# Tuning a minibinder against bacterial ferritin

The target is a bacterial ferritin: MEIMVMKQSLLNTLNEQVNREFYSAYLYRSAASFMASENFPGISDWMMAQSEEETEHAEKIVKFIEDRGSRVSFLAIDAPEADFNSPLDAFETSFKHEKFITGEINKLFAQSVKEKDYAAQVLLQWFVEEQVEEEAAVGLLVEKFRRAGDNSAALLMLDSEVGTRKN

The starting binder has 76 residues: SALDRAIPRFRELARRYLGVDEDIIDRFVDDHRDTLEDFEEALDEDDDSEEDAEEIILALALARLAGYLRAAARHQ

Structure prediction before any mutation:
Amino acid sequence: MEIMVMKQSLLNTLNEQVNREFYSAYLYRSAASFMASENFPGISDWMMAQSEEETEHAEKIVKFIEDRGSRVSFLAIDAPEADFNSPLDAFETSFKHEKFITGEINKLFAQSVKEKDYAAQVLLQWFVEEQVEEEAAVGLLVEKFRRAGDNSAALLMLDSEVGTRKN
Amino acid sequence: SALDRAIPRFRELARRYLGVDEDIIDRFVDDHRDTLEDFEEALDEDDDSEEDAEEIILALALARLAGYLRAAARHQ
């Protein structure tokens, strides 16, 4: 007996996305630790806040799956990159990752439309919009740190600036 | 292409029904074209009809525009 349960195909791909969102949290957590070890506490705080947001993204999908009468099968989470060449390198890695997540979210959105799962479309539209904002935020930081280069005063100013992040 | 057909419809909806300024629409299309092209290629892998692809691309573009406008507001 089916009680408005998702198609197995969409459940499977959403389940995989839960894993990707937890990996995103793990990647930002790794970058936060590295930046702290390099004495960039503001950047570390920024990365930590982003890690917490990615966890919330994963939990949003988990809750959706549970509300639809299914449950998540939690998969192994790959180890993230542990070392970065510079603050710029950490943000470039983050930006590349956000673009990858955007592609996966867009595919899920297309799938929800094709399968006529309107509740999933609402969920995934939120993620589509969120990814535009994520790319813009990280992209701006990439540009700022690229302009700073290895200038110590500029790096100290940017570190302080990003450390004032509010969520 | 499905993207080429979706863009004029997207511009009409953004301008007429969402009231978005024309130069903002132009910048959005320029900034997001690569992402929309990648998305179109992904749809082609699924062997979808041209009409279905056009509608899905339109829906994605509108969702991304909403995120774009929010991101621009935060850039204060």

The site lies on ferritin's helices. Target residues F109, A110, V113, V128 and V132 form a hydrophobic patch, bordered by polar N106 and Q125, basic K114 and acidic E129, E133 and E135. The binder covers it with its third helix, assisted by its second helix and the loop between them.

All structures and changes in binding described here are computed predictions that no measurement has confirmed. Each design is made from, and compared with, the best so far, called the reference. Mutations always refer to the binder.

## 1. L60F+A63G+R64H

In the binder's third helix, L60 rests against target N106, F109 and V128, A63 meets Q125 and V128, and R64 touches V132 while forming a salt bridge with E135. Predicted binding is much weaker, and the starting design remains the reference. No reliable bound arrangement emerges. Crowding by phenylalanine, a helix loosened by glycine and a lost charge pair are all possible causes.

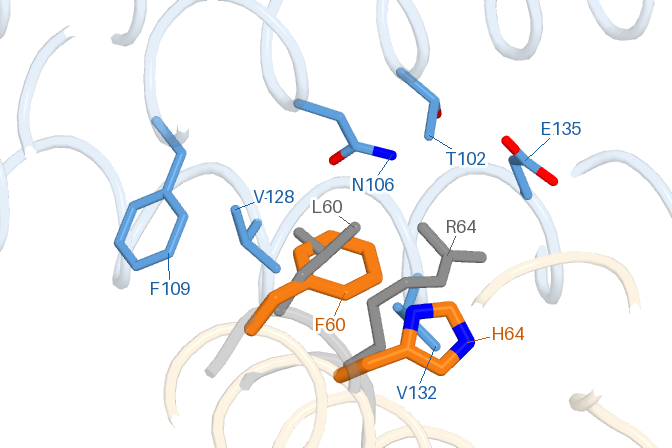
L60F and R64H near target N106, F109, V128, V132 and E135, with old side chains gray, new ones orange and target residues blue. Here and below, any dashes link polar atoms that lie close in one sampled model; only those that persist from model to model count as bonds in the text.

## 2. L60K+A71G

Binder L60 sits on the hydrophobic patch, and A71 lies against target E133. The pair is predicted to impair binding severely. The binder cannot be placed with confidence. Burying a lysine charge beside target F109 and V128 would probably be costly, and glycine may also weaken the helix.

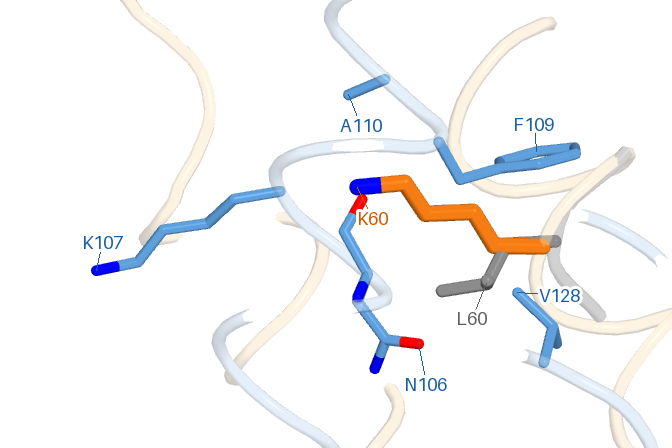
L60K, overlaid on the reference's pose, near target N106, F109 and V128.

## 3. D48Y+L60M+Y68P

The binder's loop residue D48 pairs with target K114, L60 covers the patch, and Y68 grazes target V132. The result is a large predicted loss, with no dependable model of the complex. Tyrosine cannot keep the salt bridge and proline tends to break helices, so methionine cannot be judged separately.

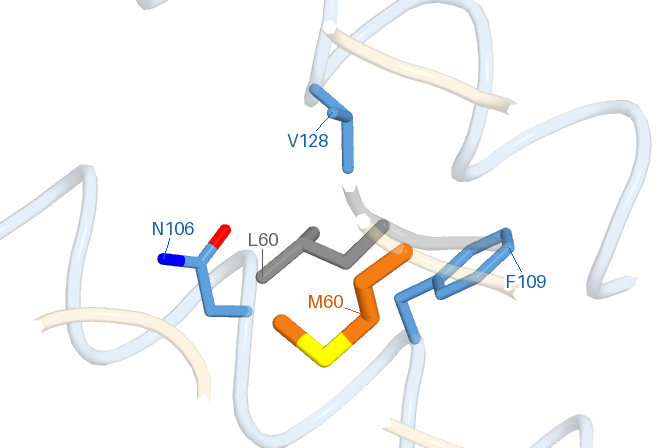
L60M beside target N106, F109 and V128.

## 4. A42Y+D52E

Neither A42, in the binder's second helix, nor D52, in its third, has a steady contact with ferritin. Predicted affinity is higher, and this design becomes the reference. Y42 now lies against target K107, while E52 just reaches K114. An aromatic ring can cover the hydrocarbon stem of a lysine, which may explain the gain, although neither mutation is tested alone.

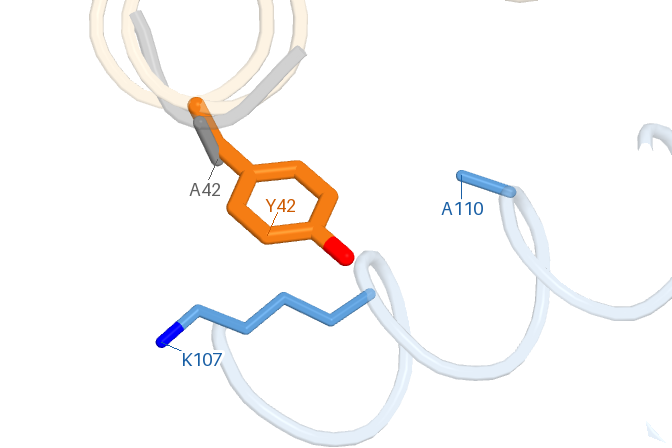
A42Y beside target K107 and A110.

## 5. T35E+E52Q+I56V

Binder T35 lightly touches target T102 and N106, E52 brushes K114, and I56 nestles against A110, V113 and K114. The design is far inferior by the score. E35 hydrogen-bonds to target N106, Q52 contacts K114 and R64 gains V128, but V56 no longer reaches K114 and binder H32 leaves V132. The smaller valine and the loss of a negative charge near target K114 may outweigh the new contacts.

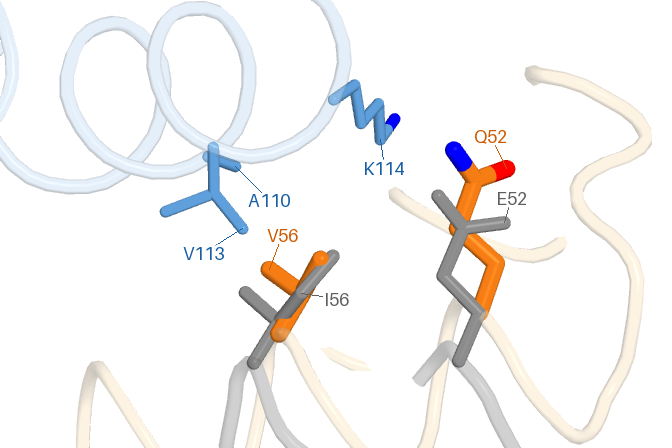
I56V and E52Q beside target A110, V113 and K114.

## 6. A63V+R64M+A66K

Binder A63 meets target Q125 and V128, R64 contacts V132 and E135, and A66 touches E129. Together the mutations are predicted to improve binding, and all three join Y42 and E52 in the new reference.

V63 extends to target E129, M64 lies across V128 and V132, and K66 forms a salt bridge with E129. Binder Y68 also settles against V132. Fuller coverage of the two target valines and a new charge pair plausibly repay the lost bridge to E135, though the individual contributions are unknown.

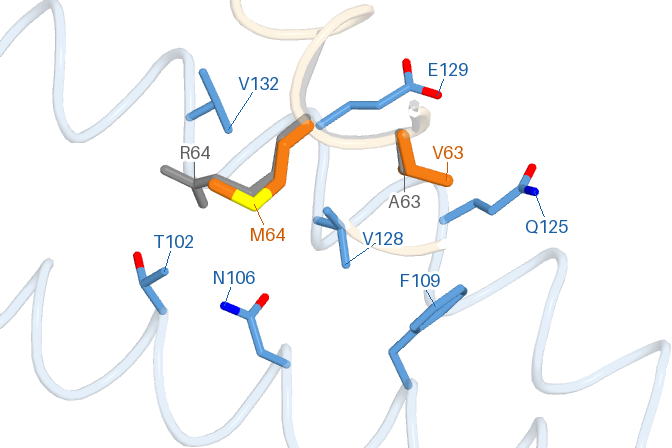
A63V and R64M near target Q125, V128, E129 and V132.

## 7. F39L+Y42L+M64Y

Binder F39 rests on target N106 and A110, Y42 on K107, and M64 on V128 and V132. Predicted affinity is far lower, and the binder's placement is uncertain. A rigid tyrosine may fit the valines less well than flexible methionine, or the second helix may suffer from losing two rings.

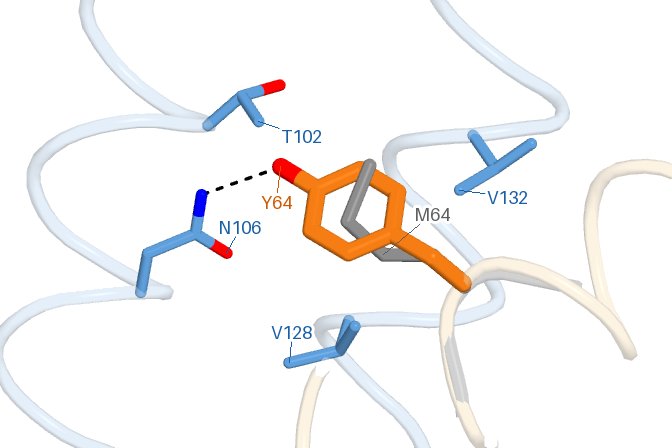
M64Y near target T102, N106, V128 and V132.

## 8. L43V+I56M

Binder L43 skims target A110 and K114, while I56 contacts both of these and V113. Predicted binding is essentially unchanged, so the reference stands. V43 has no lasting contact, and M56 keeps target A110 and V113. Both M56 and binder D48 lose their packing against K114, which suggests that this packing is dispensable.

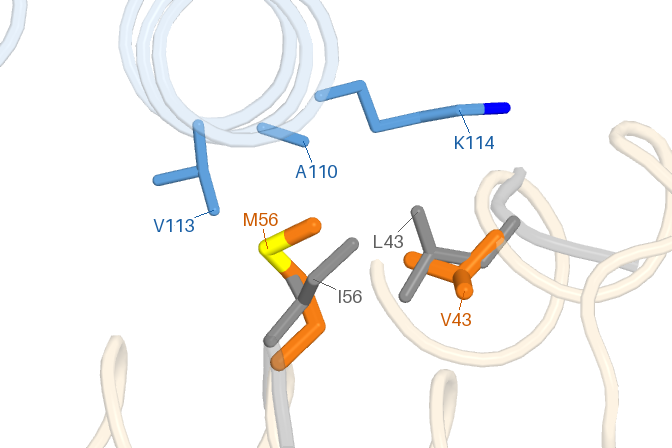
I56M and L43V beside target A110, V113 and K114.

## 9. V63I+Y68N+R70E

Binder V63 touches target Q125, V128 and E129, Y68 covers V132, and R70 forms salt bridges with E129 and E133. A large predicted loss follows. I63 adds target F109, but N68 hardly reaches V132, and binder H32 loses it. E70 puts a negative charge close to both target glutamates, so the likeliest cause is repulsion where there had been attraction.

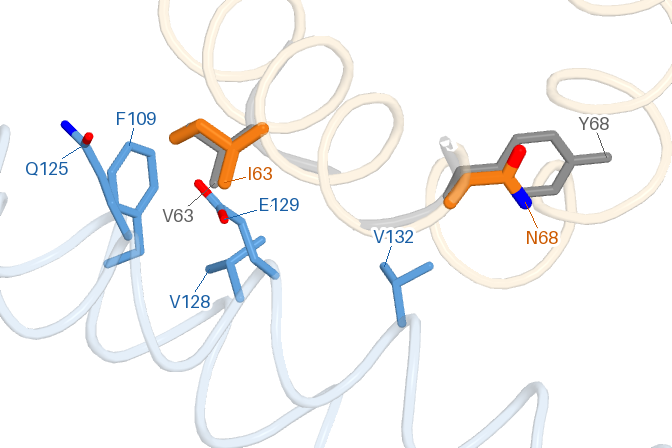
V63I and Y68N near target F109, Q125, V128, E129 and V132.

## 10. E12V+F39I+D48V

E12, in the binder's first helix, makes no steady contact; F39 meets target N106 and A110, and D48 pairs with K114. Predicted binding is weaker. V12 stays off the interface, I39 exchanges target A110 for K107, and binder I56 loses K114. V48 still touches that lysine but cannot balance its charge, a plausible source of the loss.

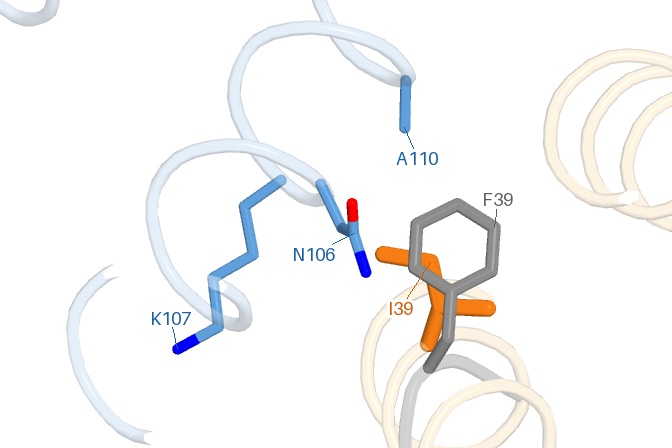
F39I beside target N106, K107 and A110.

## 11. F39V+Y42M+K66S

Binder F39 and Y42 together cover target N106, K107 and A110, while K66 pairs with E129. These mutations are predicted to impair binding greatly. V39 contacts target N106 and K107, M42 keeps K107, and S66 hydrogen-bonds to E129. Elsewhere, binder T35 gains a hydrogen bond to N106, V63 replaces A59 against F109, and H32 leaves V132. The lost salt bridge and rearranged packing may both contribute.

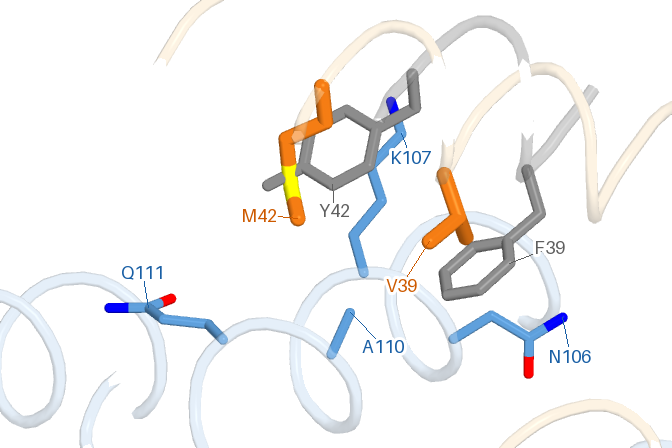
F39V and Y42M near target N106, K107, A110 and Q111.

## 12. V63Y+R70W+A71V

Binder V63 meets target Q125, V128 and E129, R70 bridges E129 and E133, and A71 touches E133. Predicted affinity is lower. Y63 trades target E129 for F109 and hydrogen-bonds to Q125, while V71 adds A136. W70 merely rests against E133, so the added contacts probably fail to make up for the missing salt bridges.

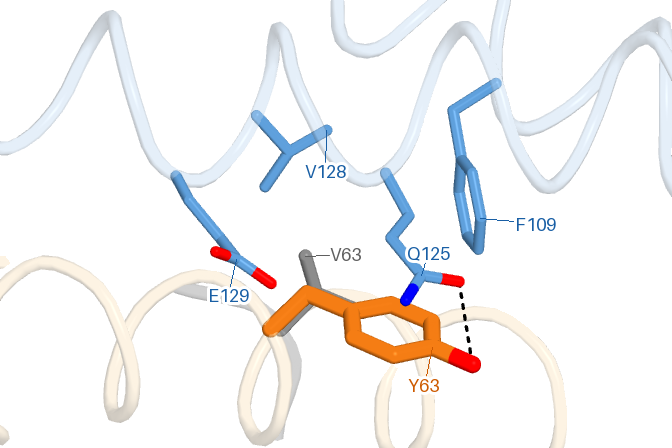
V63Y among target F109, Q125, V128 and E129.

## 13. F39I+Y42A+V63P

In the reference, F39 contacts target N106 and A110, Y42 contacts K107, and V63 spans Q125, V128 and E129. The design is about level by the score and is not carried forward. I39 meets target N106 and K107, A42 still touches K107, and P63 keeps Q125 and V128. Binder H75 gains L140 as Y68 loses V132.

Neither ring on the second helix appears indispensable in this combination. The contacts do not explain why a helical proline is tolerated.

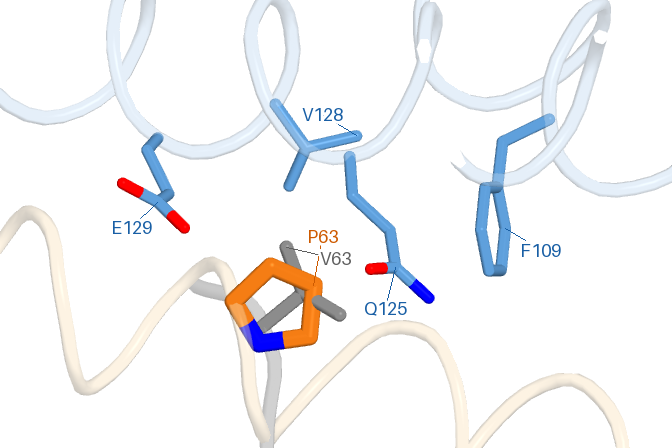
V63P among target F109, Q125, V128 and E129.

## 14. F39K+L60A+R74A

Binder F39 and L60 both touch target N106 and the hydrophobic patch, while R74 pairs with E133. Predicted binding is far weaker, and no trustworthy complex results. Alanine probably leaves a gap over target F109 and V128, with a lysine near the patch and a lost salt bridge as further possible costs.

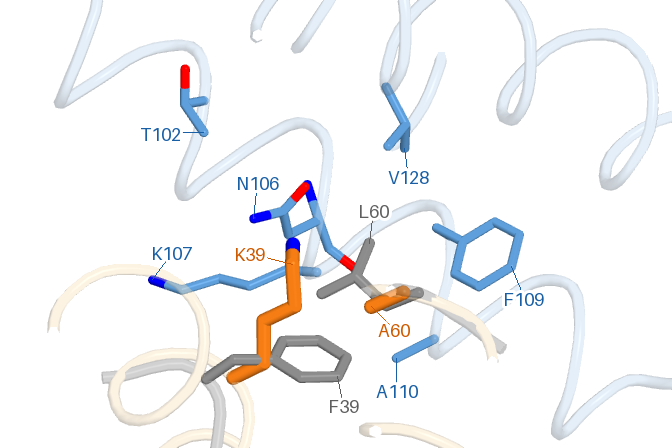
L60A and F39K, overlaid on the reference's pose, near target N106, F109, A110 and V128.

## 15. D48E+L60Y+M64V

Binder D48 pairs with target K114, L60 contacts N106, F109 and V128, and M64 spans V128 and V132. The predicted loss is large. Y60 keeps leucine's partners and hydrogen-bonds to N106, and binder F39 gains F109. However, E48 loses the salt bridge, V64 loses target V128, I56 leaves A110 and K114, and H32 leaves V132. The bulky tyrosine may be wedging the surfaces apart.

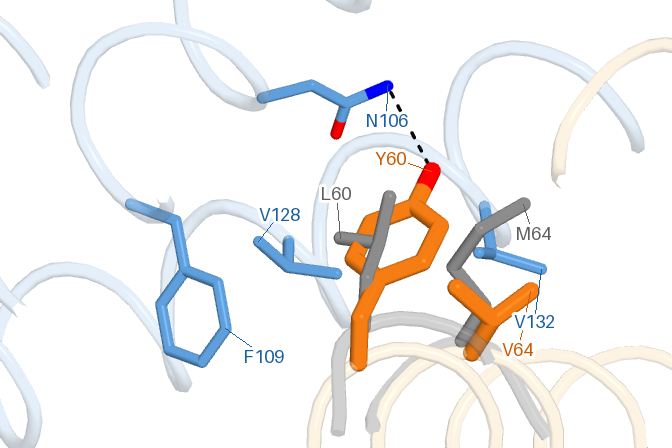
L60Y and M64V near target N106, F109, V128 and V132.

## 16. D48L+L60F

Binder D48 holds target K114 at the edge of the patch, and L60 occupies the middle. The design is markedly inferior by the score. F60 retains target N106, F109 and V128, binder F39 gains F109, and Y42 gains N106 and a backbone hydrogen bond to K114. Yet L48 makes no steady contact, binder D46 loses its own bridge to K114, I56 leaves A110, and H32 leaves V132. Both crowding and lost charge pairing could be responsible.

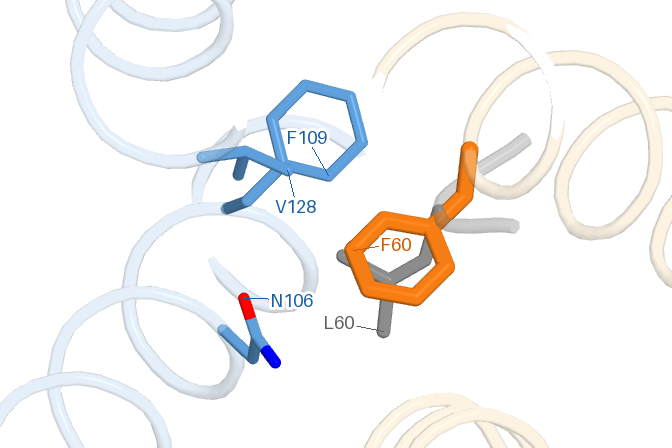
L60F beside target N106, F109 and V128.

## 17. L60F+K66I

Binder L60 lies on target N106, F109 and V128, and K66 pairs with E129. Predicted affinity is much lower. F60 keeps the same neighbours, and I66 touches E129 without a salt bridge. Binder I56 loses target A110 and K114, and H32 loses V132. I56 also leaves A110 in designs 15 and 16, suggesting that a ring at position 60 displaces nearby packing, although the lost charge may matter too.

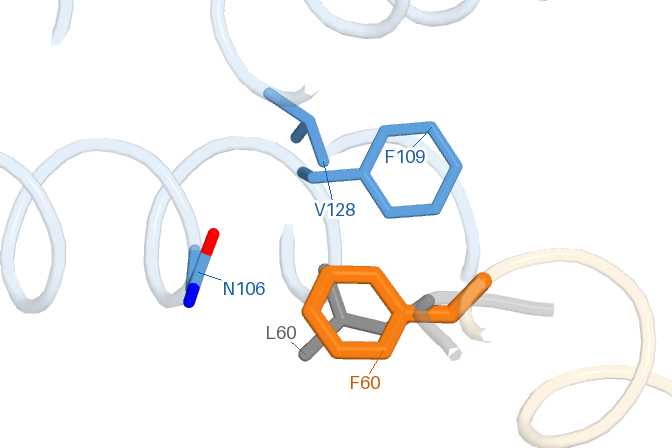
L60F against target N106, F109 and V128.

## 18. D30R+A71V+R74K

Binder D30 has no steady contact, A71 touches target E133, and R74 forms a salt bridge with it. No clear change in binding is predicted, and the reference is kept. R30 stays off the interface, V71 adds target A136, and K74 preserves the bridge, suggesting that either basic residue serves. Binder V63 gains F109, while H32 and D48 lose packing against V132 and K114, respectively, at no evident net cost.

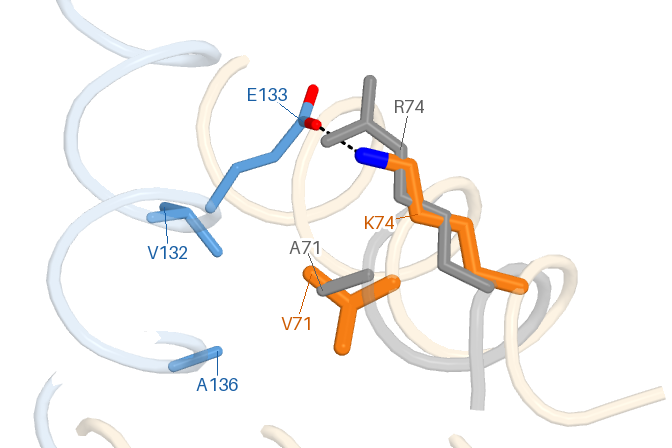
A71V and R74K near target V132, E133 and A136.

## What this target asks of a binder

The best design overall is design 6, which carries A42Y+D52E+A63V+R64M+A66K and has far stronger predicted binding than the start.

Its sequence is: SALDRAIPRFRELARRYLGVDEDIIDRFVDDHRDTLEDFEEYLDEDDDSEEEAEEIILALALVMLKGYLRAAARHQ

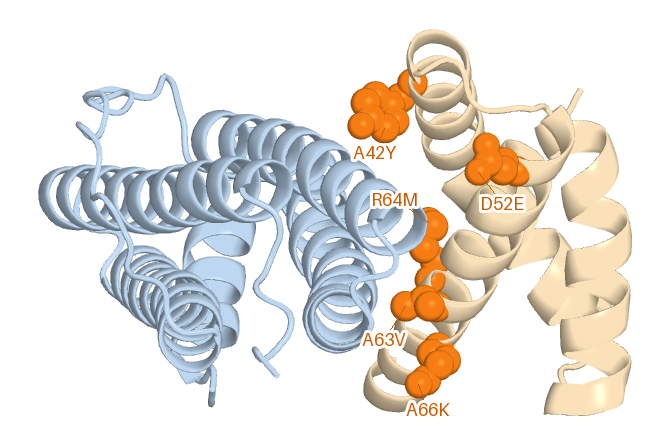
The final complex, with ferritin pale blue, the binder pale orange and side chains that differ from the start as orange spheres.

The predictions favor a hydrophobic centre of moderate bulk, with leucine at binder position 60 over target F109 and V128. Every design that replaces it shows a large predicted loss, although each also carries other mutations. Around it, they favor isoleucine or methionine at 56 against target A110 and V113, and valine at 63 together with methionine at 64 over V128 and V132. Binder F39 and Y42 cover target N106, K107 and A110, but smaller nonpolar residues can serve in at least one combination.

At the edges, the predictions favor complementary charge: aspartates at binder 46 and 48 for target K114, and basic residues at 66, 70 and 74 for E129 and E133. They argue against a ring, a charge or a very small side chain at 60, an acid at 70, and giving up these salt bridges for extra packing.